The target is an HTH arsR-type domain-containing protein from Actinomycetota.

Target sequence: MARPATVTDEPVALSDRELVARVFRTLGEARRLSIVEMLLERGEMSQSDLFRELGIPQSRASEHLQCLVWCGFLEVERRGKRLHYRIADPRTKTLLHLAYQFLRENQAAIGSCRTLDALPD

Starting binder sequence: NNNQIVRLRGLEVTVKRLKDLFDVQLGMVVMKVEREQRRRAAERRRTLGPEEAERLNRADDRELDRMIAEREREFARFLQRLIEEQ

Here is the predicted structure of the unmutated complex.
């Protein structure tokens, strides 16, 4: 019946709660959020324009784009040697709209939360 | 069929997502190669006559095109095998 606390060889699978937390962490990173917002505003952007707007090393920007594509937020179209990105799933816009609605009523509290200030980013 | 769902190591993903991931990864390789090509082009400008420098730069461009085409063929073969194994 009871499972010992010392069973260390079992595979560790992520729970739905842990996966949902990953969804929020995916968009909760400043550069990835900026990418998503720019694409929602502009519809589509070349990889070169994204790199220019982000102003971070290209390898870092590419890792963020790969993460967003793998997780299903973005899709890409290759035109020759160049890449163009856009939002893959319209629910991405809905998620951000709901987040901004929540923020409107809670802005000062969220901005002054000492627990969030103390956590590493 | 981009909307076709395939199983890869226990994950169900669309063919479109696999193609998108390939394109992102290829784009990273292209950026790295292009950076090295610019470094070589700058060195050639300092050390060679302009005609020889241009010839070598064009050879670099052709090599990048060949690398892209080979990776595309490899991905196409991988994808075909994956679909057939479903």
């Amino acid at each position: 019946m009871a499972r010992p606390a010392t069973v260390t060889d079992e595979p560790v699978a992520l729970s739905d709660r842990e996966l949902v937390a990953r969804v929020f962490r995916t968009l909760g990173e400043a550069r990835r959020l900026s990418i998503v917002e720019m694409l929602l505003e502009r519809g589509e952007m070349s990889q070169s324009d994204l790199f220019r707007e982000l102003g971070i090393p290209q390898s870092r920007a590419s890792e963020h784009l790969q993460c967003l594509v793998w997780c299903g937020f973005l899709e890409v179209e290759r035109r020759g040697k160049r890449l163009h990105y856009r939002i893959a799933d319209p629910r991405t816009k809905t998620l951000l709209h709901l987040a901004y609605q929540f923020l409107r009523e809670n802005q000062a509290a969220i901005g002054s939360c000492r627990t969030l200030d103390a956590l590493p980013d | 069929n981009n909307n076709q769902i395939v199983r890869l190591r226990g994950l169900e993903v669309t063919v479109k997502r696999l193609k998108d991931l390939f394109d992102v990864q290829l784009g990273m390789v292209v950026m790295k190669v292009e950076r090295e090509q610019r470094r070589r082009a700058a060195e050639r400008r300092r050390t060679l006559g302009p005609e020889e420098a241009e010839r070598l730069n064009r050879a670099d461009d052709r090599e990048l095109d060949r690398m892209i085409a080979e990776r595309e063929r490899e991905f196409a073969r991988f994808l075909q095998r994956l679909i057939e194994e479903q």

Nothing here is measured: every structure and outcome is a computational prediction.

The first design changes the binder's D to L at position 20, in helix 1, and D to Y at position 65, in helix 2. D20 rests against the target's E75 and V76, while D65 forms a salt bridge with target K81. Predicted binding verdict for the pair: worsened. L20 adds contact with target V69, but Y65 only grazes K81. The lost charge pairing may contribute, although either change could be responsible. The starting binder remains the template, the design on which new changes are made.

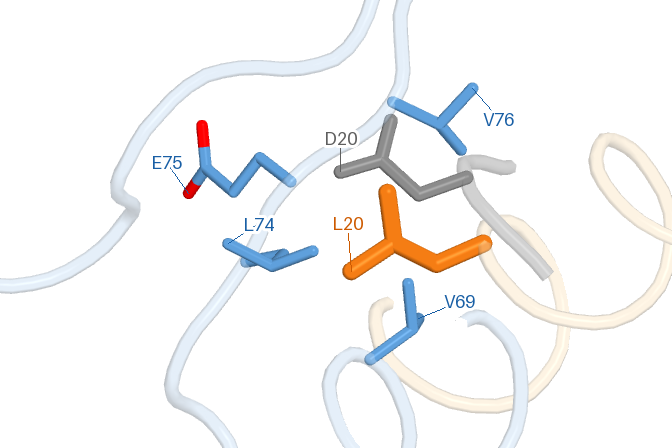
D to L at position 20 beside target V69, L74, E75 and V76, with the old side chain gray, the new one orange and target residues blue. Only one of the repeated predictions is pictured each time, with dashes for its possible hydrogen bonds; the text counts only contacts that most of the models share.

The next design changes L to M at position 21 and M to S at position 28, both in helix 1. L21 touches target V69 and W70, and M28 touches target S62. Predicted effect on target engagement: improved relative to the template. M21 keeps the leucine's partners and also reaches target Q66, while S28 scarcely meets S62. Flexible methionine may fit this helical surface better, or the smaller serine may relieve crowding. Both changes enter the template.

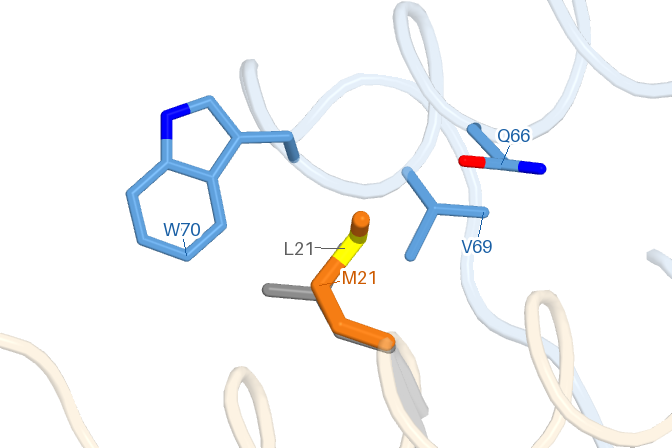
L to M at position 21, with target Q66, V69 and W70.

F to N at position 22 replaces a helix 1 residue that only brushes target R78. The computed verdict is greatly reduced binding, and the binder can no longer be placed reliably on the target. So faint a contact does not explain the loss; perhaps the aromatic ring supports the binder's own fold. F22 stays.

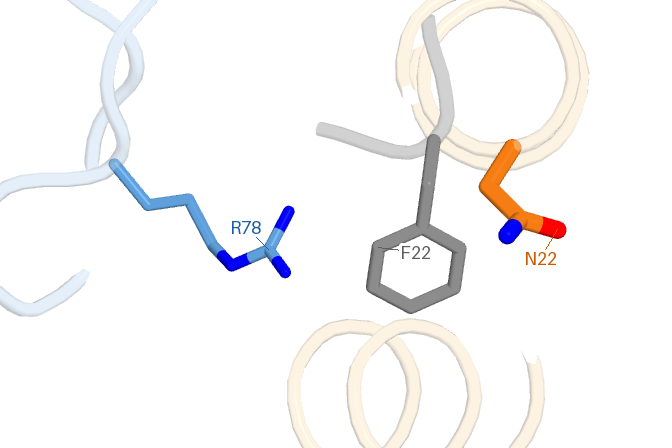
F to N at position 22, with target R78.

D to T at position 20 comes with L to F at position 26, also in helix 1. In the template, D20 lies against target V76 and L26 against target R78. Modelled binding verdict: much worse. No dependable bound arrangement emerges, so there are no new contacts to read. Removing the acid, adding a bulky ring, or both could be at fault, and neither change is kept.

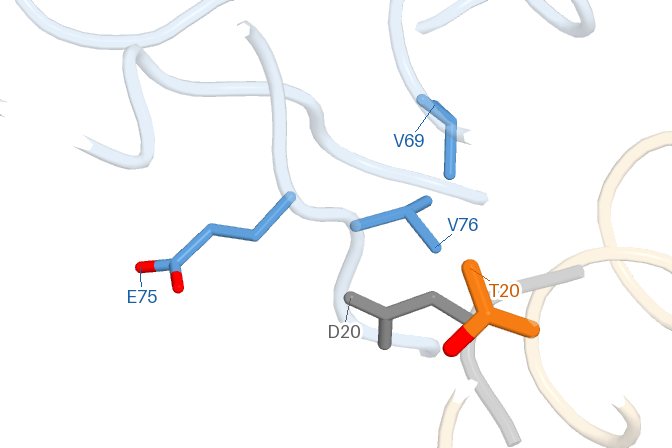
D to T at position 20, with target V69, E75 and V76.

Next are R to H at position 17, in helix 1, and E to V at position 72, in helix 2. R17 lies against target W70 and hydrogen-bonds to its backbone, while E72 forms a salt bridge with target R78. Expected effect on engagement: sharply reduced. H17 still touches W70 and bonds to the target backbone at V69 and W70, but V72 cannot pair with R78. Binder V13 also loses contact with W70, and binder L26 with R78. Loosening around these target residues may outweigh the added hydrogen bond. The template stands.

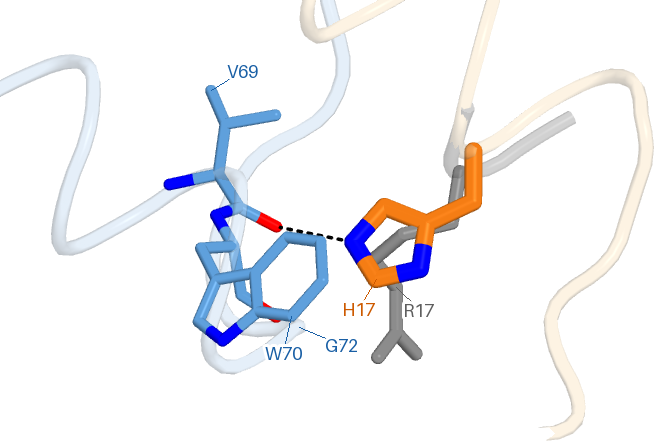
R to H at position 17, with target V69, W70 and G72.

D to E at position 20 lengthens the acidic side chain that touches target V76. The predicted verdict is essentially unchanged binding. E20 also reaches target V69 and E75, but brings its negative charge close to that of E75. Extra contact and repulsion may roughly cancel, and the template keeps D20.

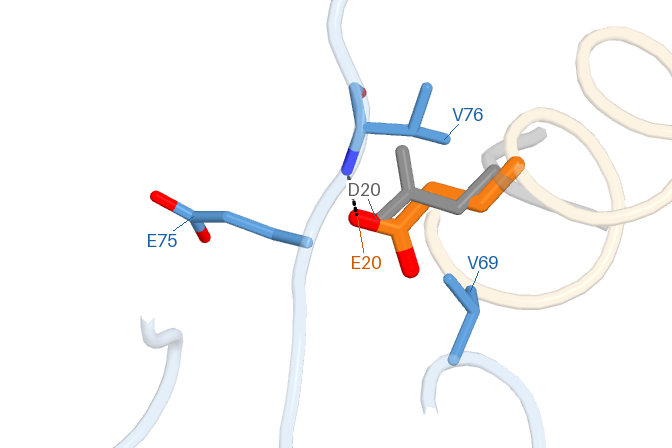
D to E at position 20, with target V69, E75 and V76.

D to Q at position 23 neutralizes a helix 1 residue that leans on target R78 and forms a salt bridge with it. Computed binding verdict: improved. Q23 stays against R78 and hydrogen-bonds to it through both side chain and backbone. Elsewhere, binder E72 loses its bridge to R78, while binder D61 gains one to target K81. The longer amide probably meets the arginine with better geometry, which can matter more than an opposite charge. Q23 joins the template.

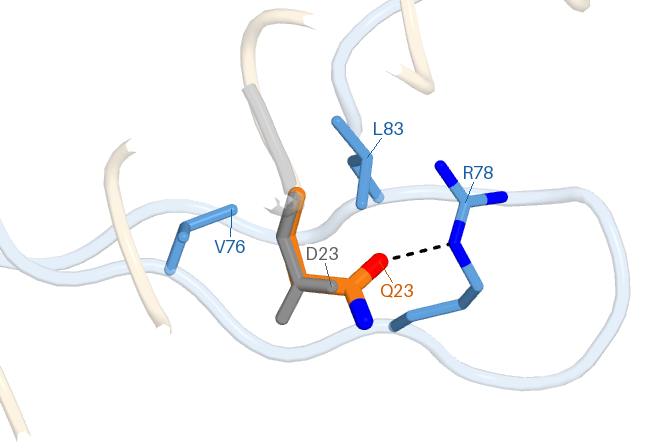
D to Q at position 23, with target V76, R78 and L83.

V to W at position 24 enlarges a helix 1 residue nestled among target Q66, V69, V76 and Y85. Predicted effect on engagement: reduced relative to the template. W24 touches target S62 and Q66 and hydrogen-bonds to S62, but gives up the valine's other partners. The ring seems too large for this mostly nonpolar site and points elsewhere. V24 is retained.

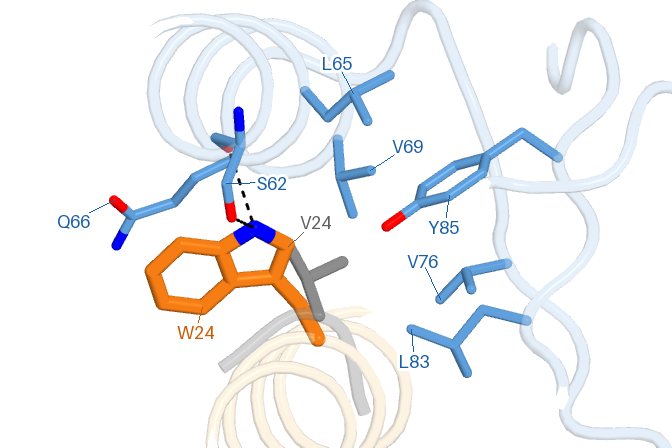
V to W at position 24, with target S62, L65, Q66, V69, V76, L83 and Y85.

G to S at position 27 adds a side chain where helix 1 only skims target Q47, R78 and L83. The modelled verdict is about the same binding. S27 hydrogen-bonds to Q47 and touches L83, while binder K16 trades its salt bridge with target E75 for a hydrogen bond to the backbone of target V76. The gains and losses plausibly balance, and the template does not change.

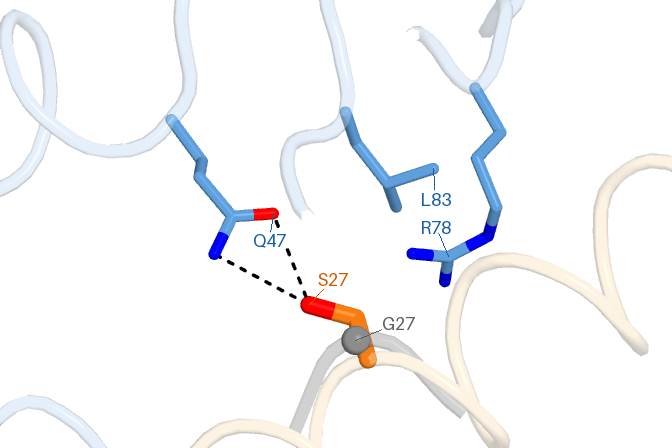
G to S at position 27, with target Q47, R78 and L83.

D to I at position 20 puts a branched, nonpolar side chain in place of the acid beside target V76. Predicted binding verdict: severely worsened. The complex is too uncertain for contacts to supply a reason. Since glutamate is tolerated here, the missing negative charge is a reasonable suspect. D20 stays.

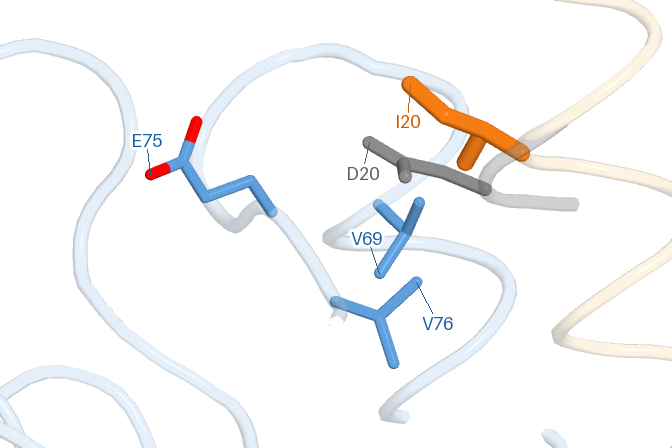
D to I at position 20, with target V69, E75 and V76.

M to Y at position 31 alters a helix 1 residue that contacts target Q47, F51 and Q58. Computed effect on engagement: improved relative to the template. Y31 sits against F51 and Q58, and new hydrogen bonds link the backbone of binder G27 to Q47 and binder S28 to Q58. An aromatic partner likely suits F51 and may settle this stretch of helix against the target's glutamines. Y31 is carried forward.

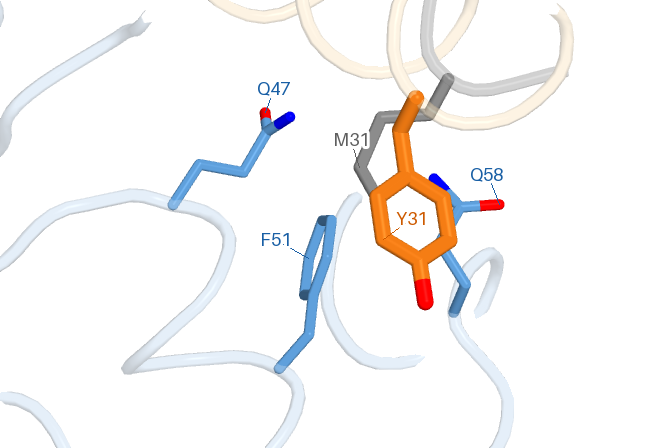
M to Y at position 31, with target Q47, F51 and Q58.

V to F at position 13, in strand 2, is paired with E to N at position 72. V13 touches target W70, and E72 now has only marginal contact with target R78. The predicted verdict is much weaker binding. F13 still touches W70 and N72 remains at the edge of R78, so the contacts offer little explanation. Both changes are dropped.

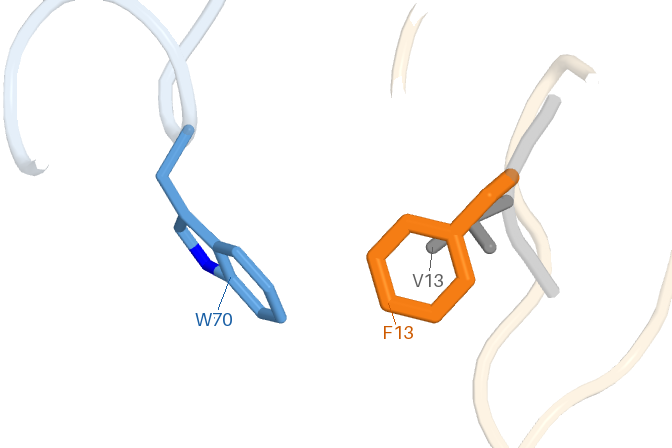
V to F at position 13, with target W70.

Another design changes G to D at position 27 and A to E at position 59. The backbone of G27 hydrogen-bonds to target Q47, while A59, in helix 2, has no lasting contact with the target. Modelled binding verdict: improved. D27 fits against target Q47 and L83 and hydrogen-bonds to target Y85, and binder Q23 now reaches L83 too. E59 stays off the interface. Aspartate may fill a gap while accepting a bond from the tyrosine hydroxyl, but an indirect contribution from E59 cannot be excluded. The template takes both.

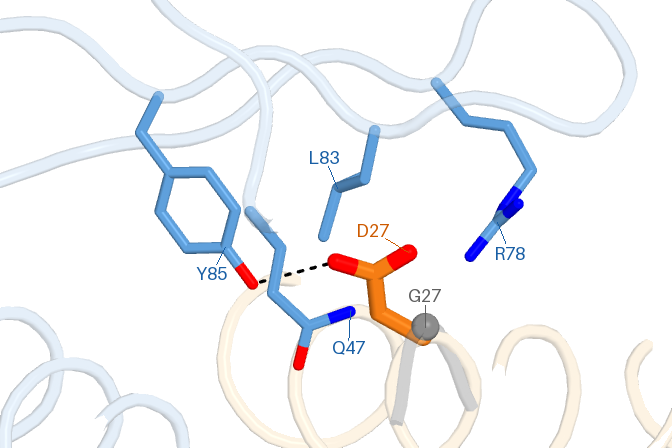
G to D at position 27, with target Q47, R78, L83 and Y85.

D to M at position 20 accompanies Q to Y at position 25, in the same helix. D20 contacts target V76, and Q25 just grazes target Q66. Expected effect on engagement: reduced. M20 spreads over target V69, E75 and V76, while Y25 finds no consistent partner. Binder Q23 and L26 no longer rest against target R78, nor binder V24 against target L65, so a local gain may come at the expense of the wider fit. Neither change is adopted.

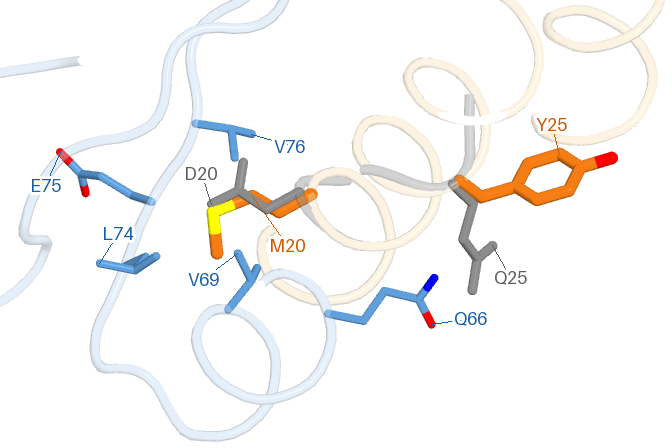
D to M at position 20 and Q to Y at position 25, with target Q66, V69, L74, E75 and V76.

D to L at position 20 now appears alone, again replacing the acid against target V76. The computed verdict is greatly reduced binding. L20 touches target V69 and E75 instead, and binder Q23 no longer lies against target R78. Every uncharged replacement here belongs to a design predicted to be worse, which suggests that the acid matters, though its contacts do not reveal why. The template keeps D20.

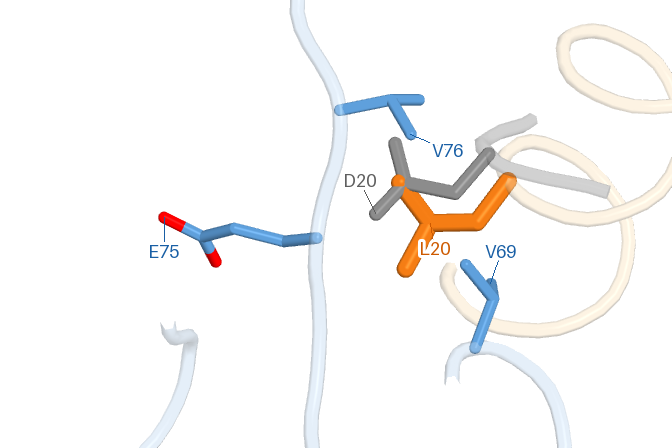
D to L at position 20, with target V69, E75 and V76.

M to L at position 21 and Y to M at position 31 restore the starting residues. M21 touches target Q66, V69 and W70, and Y31 touches target F51 and Q58. Predicted binding verdict: worsened. L21 loses V69, while M31 keeps the tyrosine's partners and adds target Q47 and S48. Shorter reach at 21 or the missing ring at 31 may outweigh those additions. M21 and Y31 remain.

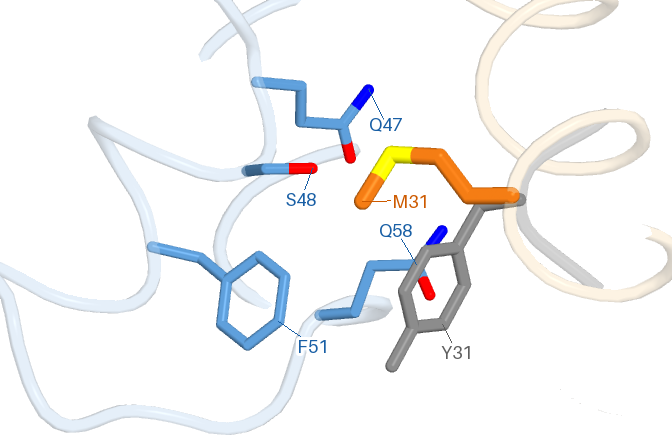
Y to M at position 31, with target Q47, S48, F51 and Q58.

Q to Y at position 25 is combined with D to N at position 27. Q25 lightly brushes target Q66, while D27 touches target Q47 and L83 and hydrogen-bonds to target Y85. Modelled effect on engagement: sharply reduced. Y25 makes no stable contact, and N27 stays against L83 but bonds to Q47 instead of Y85. Binder K16 also loses its salt bridge with target E75. The bond between acid and tyrosine may be important, though Y25 could share the blame. The template is unchanged.

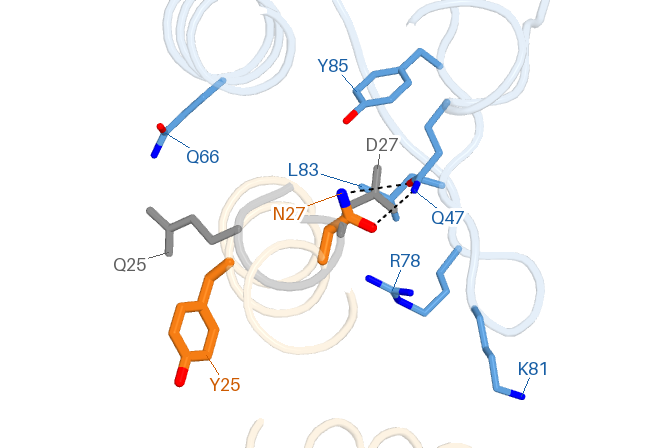
D to N at position 27 and Q to Y at position 25, with target Q47, Q66, R78, K81, L83 and Y85.

The best design overall carries M21, Q23, D27, S28, Y31 and E59. It is predicted to bind far better than the starting binder, and its interface is modelled with confidence.

Final binder sequence: NNNQIVRLRGLEVTVKRLKDMFQVQLDSVVYKVEREQRRRAAERRRTLGPEEAERLNREDDRELDRMIAEREREFARFLQRLIEEQ

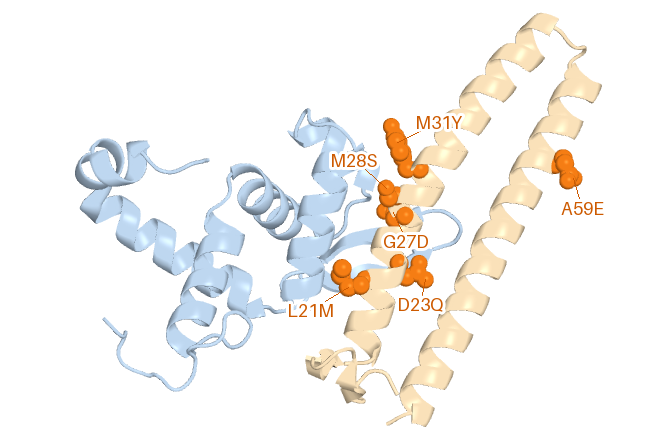
The final complex, with the target pale blue, the binder pale orange and side chains that differ from the start as orange spheres.

Against this target, the predictions favor an interface carried mainly by the binder's helix 1. Its nonpolar contacts call for a flexible methionine at 21 against target V69 and W70, a compact valine at 24 among target L65, Q66, V69 and Y85, and an aromatic tyrosine at 31 against target F51. Its polar contacts call for an acid at 20 beside target V76 and a glutamine at 23 bonding to target R78. Aspartate at 27, bonding to target Y85, and serine at 28, bonding to target Q58, also feature, though each arrives alongside another change. Around this center, binder V13 and R17 hold target W70, binder K16 pairs with target E75, and binder D61, L64, D65 and I68 surround target K81.

The predictions disfavor nonpolar residues at 20, a large ring at 24 and asparagine in place of F22, even though that phenylalanine hardly meets the target. Changes at 13, 17, 25, 26, 65 and 72 fare poorly too, but only paired designs test them. Above all, the predictions favor side chains that add contact while preserving the fit of the rest of the helix.